The target is an Imm8 family immunity protein from Rhizobium.

Target sequence: MKAKVTKIRPLNFSFDGYTPENVSHFYFPAEALIGPEDNDGAEIFSFEVSSPSWFAENQLDRPRFARHWIFMDCYDEIALKALIVETVETVESIEGECWEDIATKLSRFMFWEFEDYQPYNP

Starting antibody Fv, numbered sequentially along each chain: VH: EVKLQESGPSLVKPSQTLSLTCSVTGDSVRNNLISWIRQFPGNRLEYMGFVSYTGATDYNPSLKSRISITRDTSKNQYYLDLNSVTTEDTAVYYCANLNDGYWGQGTTVTVSS VL: DIELTQSPATLSVTPGNSVSISCRASQSLDSEDGYIQLFWYQQKSHESPRLLIKYNSERASGIPSRFSGSGSGTDFTLSINSVETEDLAVYFCQQSTGSPPTFGGGTKLEIK

A model of the two together, with the target as the first chain:
């Protein structure tokens, strides 16, 4: 099973022409639409992007995990997108797995919209 | 279907803190961003800020000194605190997921002596 | 802040005719991937805003095909083809290209 990234987008702005006011101190939430390569469906994988300096100032009032977080010393859109694609390629290297197996592996890095989903009495 | 519902007092005195709750029901919203938006008399809409599923926040710079947006994941609730209100803070307050287009019904808050 | 200016402030239209609502941004909202962070909302009296168009040209789920969005750069248009009486509302554009997100001042559509 191979997976593909169909879209990566920030939630509060456009990548095009974007440069943070401070390229070394920034934050934004984002999502990637990822699904099976042989089908048009995609599912949402959410993550946070920030500089370490922003995270230290805004999130470290106590010890915490930085789950689903991408850190960059300086903002670089190309590097961000490359990391997402590389992560998907790394996970899909194991043949014989179904989409849910791939998505579960991706949830190690990004918040999968169906992570731990259990339907109640249908 | 996700549903959002704002609640809180409809009348707040000047200089007090306005505190509102957004309750989210329906399907799980584990990856949802909840924004607060207010609508003044005369229809003008103002984005106030958001909170992410990890609790990270971003605020409109015009409000940054007075605003706090938080969440309680165990209750699926999101909170807005606006300090030191004046009559100019009289508005209808909405919680929303702007990217997916889900808005609450709104709650009217009047700031008056 | 990116300012959004809507025009006209009020439109009157006979049902069956088509209208266009303009939204002009103080700076370009262009995107290389075609997903311009511009959104259109409909707000009927005593209701919350309803998302019509996302990313400039993509209809939100359940929105009739008579609604469409277009434009680029600083100039954007919501088109309503064959207006129906139920389309009586105020319409807003909203951008997320710059921070903070901002809204247009609204255009009131009245039905003759």

Every structure and outcome below reflects a computational prediction of the interface, and none comes from a laboratory measurement.

In round 1, VH Y53->N in CDR-H2 is a predicted loss for binding. The tyrosine hydrogen-bonds to the backbone of target S46 and lies against target S46, H68 and F111. With asparagine, the model finds no reliable binding arrangement. The shorter, polar side chain probably cannot replace the ring's reach and packing surface, and the starting design remains the parent sequence.

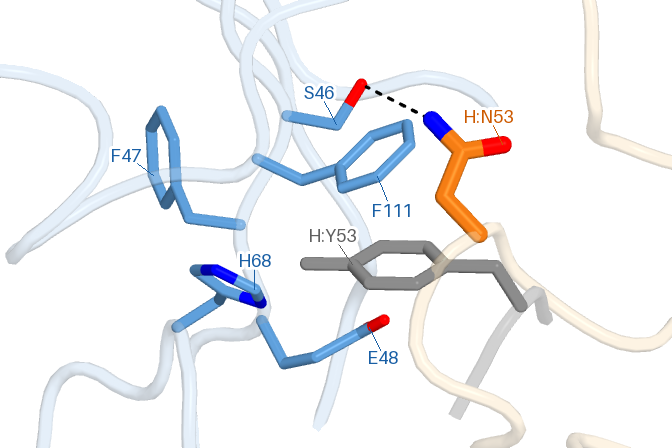
VH Y53->N is shown near target S46, E48, H68 and F111, with the old side chain in gray, the new one in orange and target residues in blue. These views use one predicted model apiece and draw its polar contacts as dashes; the description keeps to bonds found in a majority of the models.

In round 2, the sequence containing VL Y35->E is predicted to bind the target more tightly. This CDR-L1 tyrosine only rests against target K7. Glutamate keeps that contact, extends it to target R9 and forms salt bridges with both. A negative charge appears to suit these neighboring basic side chains on a target strand better than a neutral ring does. The substitution enters the parent sequence.

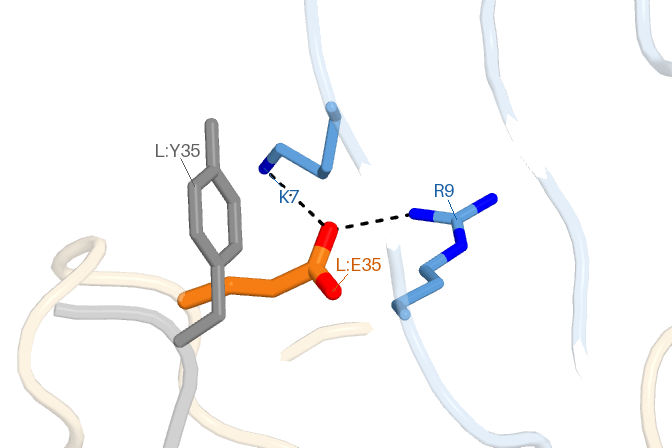
VL Y35->E is shown with target K7 and R9.

Round 3 tests VH F50->I, which impairs predicted binding. The CDR-H2 phenylalanine packs against target N12, Y27 and P29, whereas the isoleucine variant cannot be placed on the target with confidence. Both residues are hydrophobic, so the likely difference is shape: a flat ring can cover tyrosine and proline surfaces that a shorter, branched side chain fits poorly. Phenylalanine is retained.

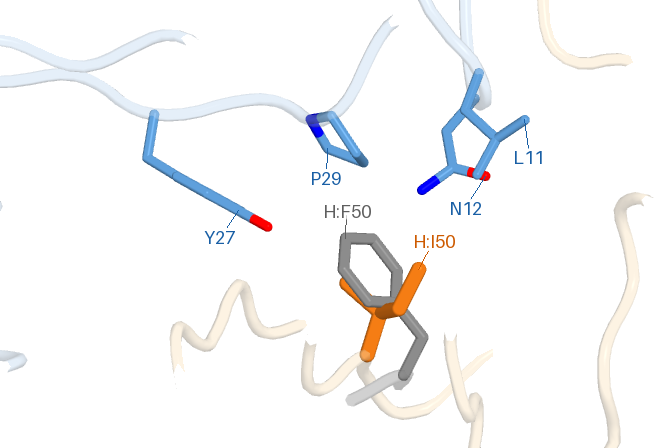
VH F50->I is shown with target L11, N12, Y27 and P29.

In round 4, VH D58->P makes for a much worse binder in the prediction. This CDR-H2 aspartate only grazes target N12, yet the proline variant has no dependable modelled pose. So faint a contact does not explain the loss. Proline restricts the backbone and removes an amide hydrogen, which may distort the segment that positions the other CDR-H2 residues. The parent sequence is unchanged.

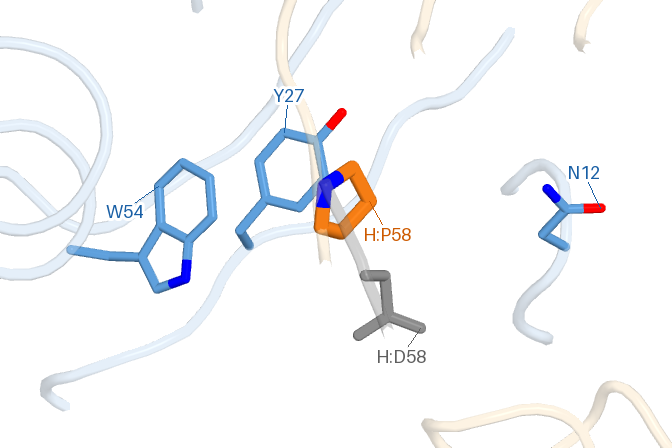
VH D58->P is shown with target N12, Y27 and W54.

Round 5 considers VL T97->Y in CDR-L3, which greatly improves predicted binding. Threonine contacts target S14 and shares a main-chain hydrogen bond with it. Tyrosine preserves both interactions and also reaches target D16 and G17. Nearby, VL S96 gains a main-chain hydrogen bond with target S14 and VL P101 meets target N12, while VL Q37 loses its bond to the backbone of target F13. Glycine leaves the target backbone exposed, so the ring plausibly lies flat there and seats CDR-L3 more firmly. The substitution is carried forward.

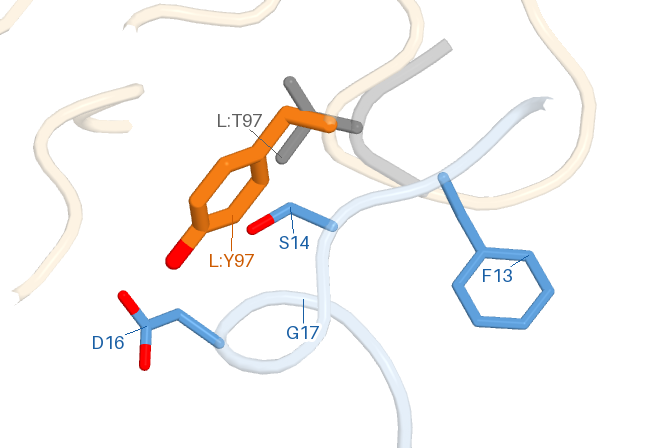
VL T97->Y is shown with target F13, S14, D16 and G17.

In round 6, VL Y97->L amounts to a large loss for predicted binding. Leucine keeps the main-chain bond to target S14 and the packing with target S14 and D16. It no longer reaches target G17, however, and VL P101 loses contact with target N12. New packing by VH R30, A56 and D58 does not compensate. Threonine and leucine both miss target G17, which suggests that the reach and flat face of tyrosine matter more than hydrophobicity alone. Tyrosine stays.

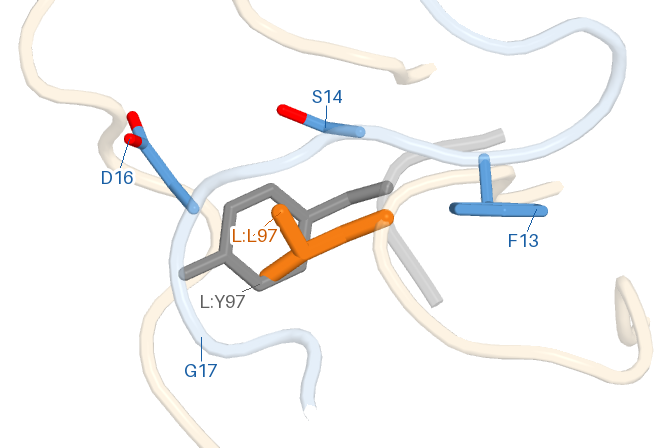
VL Y97->L is shown with target F13, S14, D16 and G17.

In round 7, the sequence containing VL Q37->N/G98->K is expected to bind more tightly. In CDR-L1, glutamine brushes target R9, F13 and S14, and asparagine brushes only the latter two. In CDR-L3, glycine lies at the fringe of target N12, F13 and G17, and lysine stays marginally in contact with target F13 and G17. These faint contacts do not explain the gain, and neither substitution can be credited alone. Both join the parent sequence.

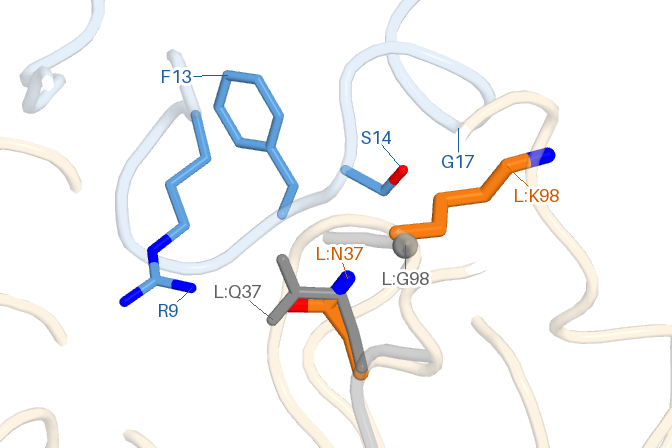
VL Q37->N/G98->K is shown with target R9, F13, S14 and G17.

Round 8 examines VL K98->Q, which leaves predicted binding about where it was. Glutamine makes the same light contact with target F13 and G17 as lysine, although VH A56 loses its packing against target W54. The positive charge at this position therefore seems dispensable. With no clear gain, the parent sequence keeps lysine.

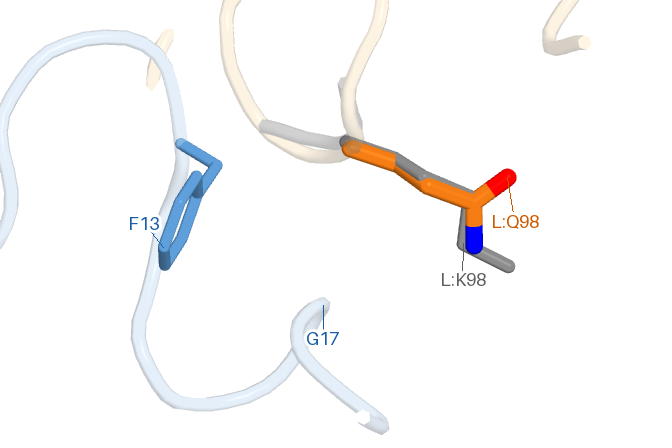
VL K98->Q is shown with target F13 and G17.

In round 9, VL D30->R/E32->N in CDR-L1 makes for an essentially unchanged binder in the model. VL D30 skims target D16, and arginine in its place finds no lasting contact. VL E32 hydrogen-bonds to target D16 through its backbone while bringing a like charge close to it. Asparagine keeps that bond, removes the charge and adds packing and a side-chain hydrogen bond. The local chemistry looks more favorable, but the pair brings no net benefit and is not adopted.

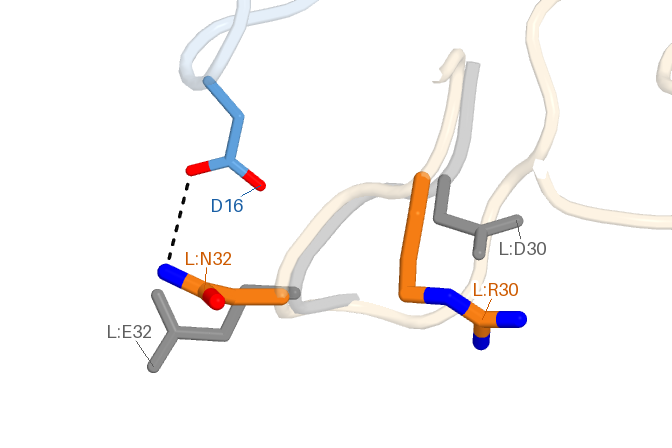
VL D30->R/E32->N is shown with target D16.

Round 10 considers VH A56->L in CDR-H2, which greatly worsens predicted binding. Leucine contacts target Y27 and W54, just as alanine does, but the surrounding interface suffers. Framework residue VH Y47 loses its hydrogen bond to target N12, VH F50 loses its packing with target Y27, and VH S52 loses its hydrogen bond to target E48. The larger side chain probably acts as a wedge that pushes its neighbors away from the target. Alanine is retained.

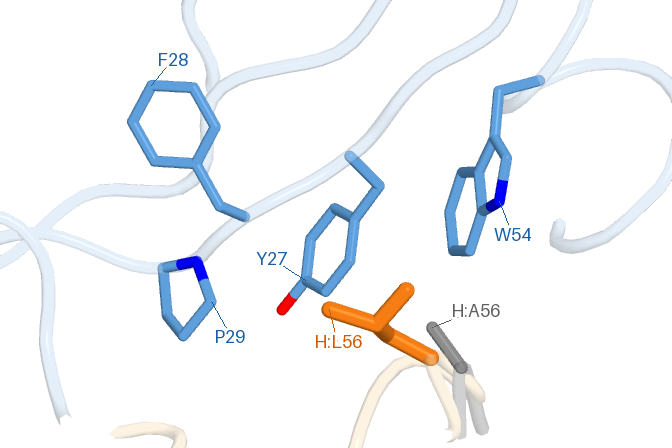
VH A56->L is shown with target Y27, F28, P29 and W54, with the old binder overlaid on the new pose.

In round 11, VL E32->I/D33->L/S96->I is a large predicted loss for binding. In CDR-L1, isoleucine gives up the backbone bond to target D16 and sits against target E77. Leucine trades the salt bridge between VL D33 and target K7 for packing with target I8, P10 and E77. In CDR-L3, VL S96 packs against target N12 and makes main-chain bonds with target F13 and S14, whereas isoleucine only grazes target N12 and F13. The binder shifts on the target, and VH L33 loses contact with target P29. Hydrophobic packing seems a poor substitute for these polar interactions, although the individual effects cannot be separated. The set is discarded.

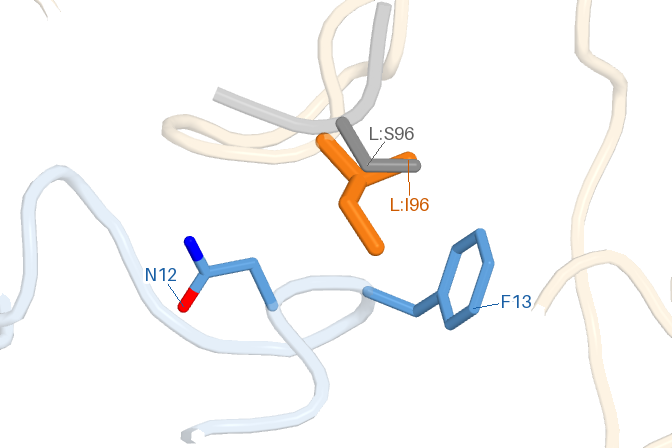
VL S96->I is shown with target N12 and F13.

In round 12, the sequence containing VH N31->S/N99->Q/D100->R is predicted to bind more tightly. In CDR-H1, serine gives up the asparagine's contact with target F111. In CDR-H3, the longer glutamine keeps the packing against target L11 and adds a hydrogen bond to target N12. VH D100 has no persistent partner, but arginine forms a salt bridge with target E31 and lies against target I44. VH A56 loses contact with target W54. The new CDR-H3 interactions are a plausible source of the gain, though no substitution is tested alone. All three are carried forward.

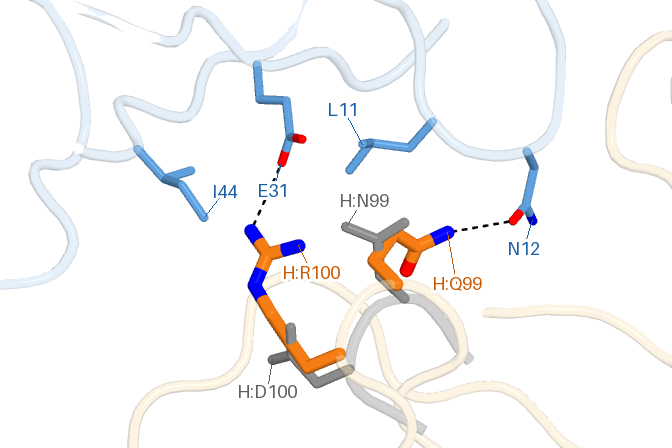
VH N99->Q/D100->R is shown with target L11, N12, E31 and I44.

Round 13 tests VH T54->S in CDR-H2, which barely moves predicted binding. Both residues hydrogen-bond to target E48. Serine lacks the threonine's packing with target E48 and W69, but its backbone bonds to target R64, and VH F50 picks up contact with target N12. The shared hydroxyl may be the useful feature, with the other changes roughly balancing. Threonine stays.

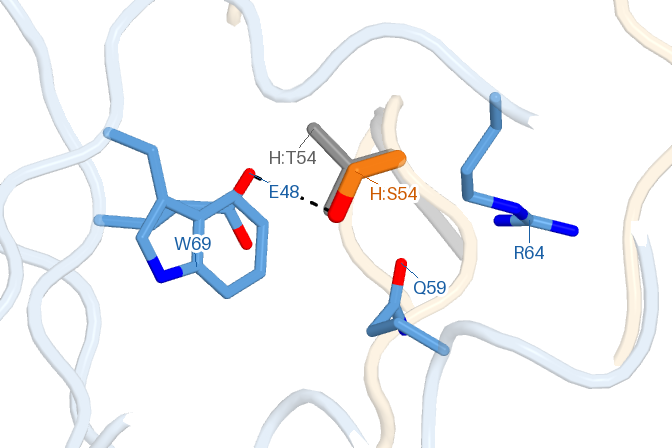
VH T54->S is shown with target E48, Q59, R64 and W69.

In round 14, VL E32->S makes for a binder of about the same predicted strength. Serine keeps the backbone bond to target D16, removes the like charge and adds a side-chain hydrogen bond. Together with round 9, this suggests that repulsion from the glutamate costs little, perhaps because water screens it. The parent sequence is unchanged.

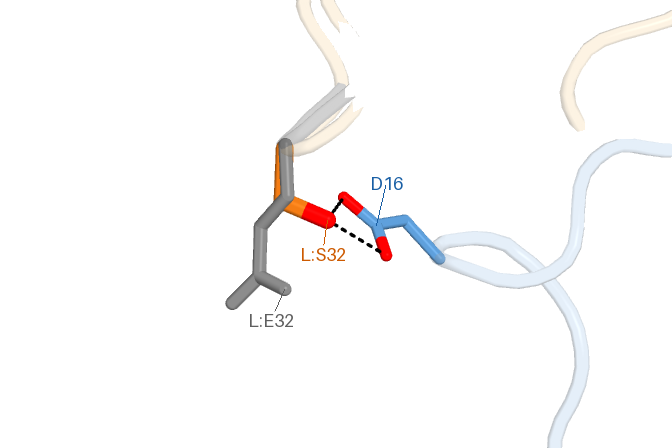
VL E32->S is shown with target D16.

Round 15 considers VH D27->L/VL D33->Y/VL S96->Y, which greatly worsens predicted binding. VH position 27, in CDR-H1, makes no sustained target contact with either residue. Tyrosine at VL 33 replaces the salt bridge to target K7 with packing against target D16 and a hydrogen bond to target E77. Tyrosine at VL 96 keeps the serine's contact with target N12 and its main-chain bond to target S14. Elsewhere, VH R100 loses contact with target I44, VH F50 gains contact with target N12, and VL S31 exchanges packing with target D16 for a hydrogen bond. As in round 11, the lost salt bridge is a plausible cause, but both rounds also enlarge VL S96, so the cause remains unresolved. None of these substitutions is kept.

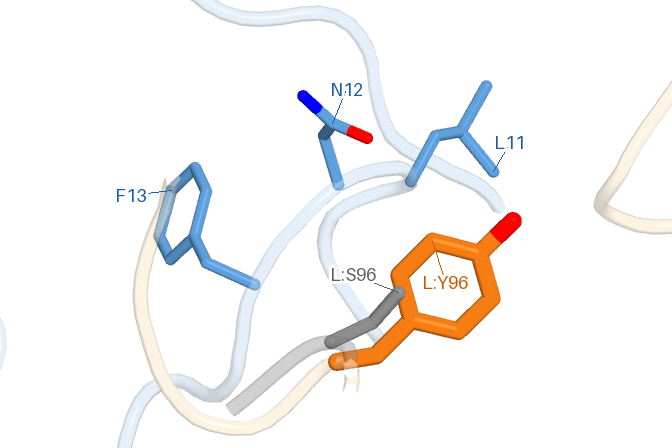
VL S96->Y is shown with target L11, N12 and F13.

The best design overall is the parent sequence established in round 12, which carries VH N31->S/N99->Q/D100->R and VL Y35->E/Q37->N/T97->Y/G98->K. It is predicted to bind far better than the starting design, with a confidently modelled interface.

Final design: VH: EVKLQESGPSLVKPSQTLSLTCSVTGDSVRSNLISWIRQFPGNRLEYMGFVSYTGATDYNPSLKSRISITRDTSKNQYYLDLNSVTTEDTAVYYCANLQRGYWGQGTTVTVSS VL: DIELTQSPATLSVTPGNSVSISCRASQSLDSEDGEINLFWYQQKSHESPRLLIKYNSERASGIPSRFSGSGSGTDFTLSINSVETEDLAVYFCQQSYKSPPTFGGGTKLEIK

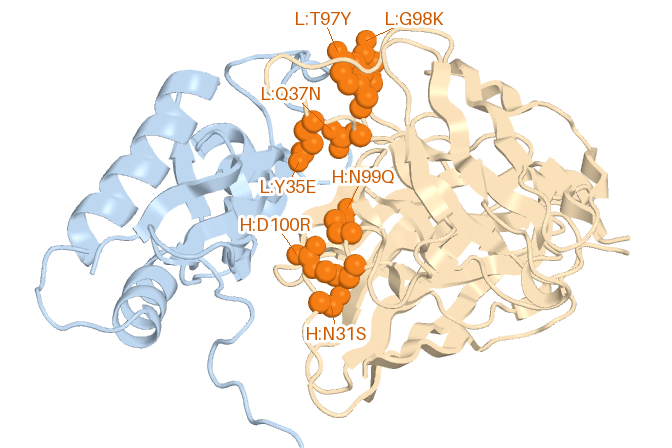
The whole final complex is shown with the target in pale blue, the binder in pale orange and side chains that differ from the start as orange spheres.

On the VL side, the predictions favor acidic residues facing target K7 and R9, supplied by VL E35 and probably VL D33. They also favor main-chain pairing of VL 96 and 97 with target S14, and a tyrosine at VL 97 that extends over target D16 and G17. On the VH side, they favor aromatic rings at VH 50, against target Y27 and P29, and at VH 53, against target H68 and F111. A small residue suits VH 56, and either threonine or serine serves at VH 54 beside target E48. VH Q99 near target N12 and VH R100 near target E31 are favored as part of a combined change.

The predictions tolerate the polar replacements tried at VL 32 and 98, but show no benefit from them. They argue against smaller, nonaromatic residues at VH 50, VH 53 and VL 97, bulk at VH 56, proline at VH 58, and combinations that put large hydrophobic or aromatic residues at both VL 33 and VL 96.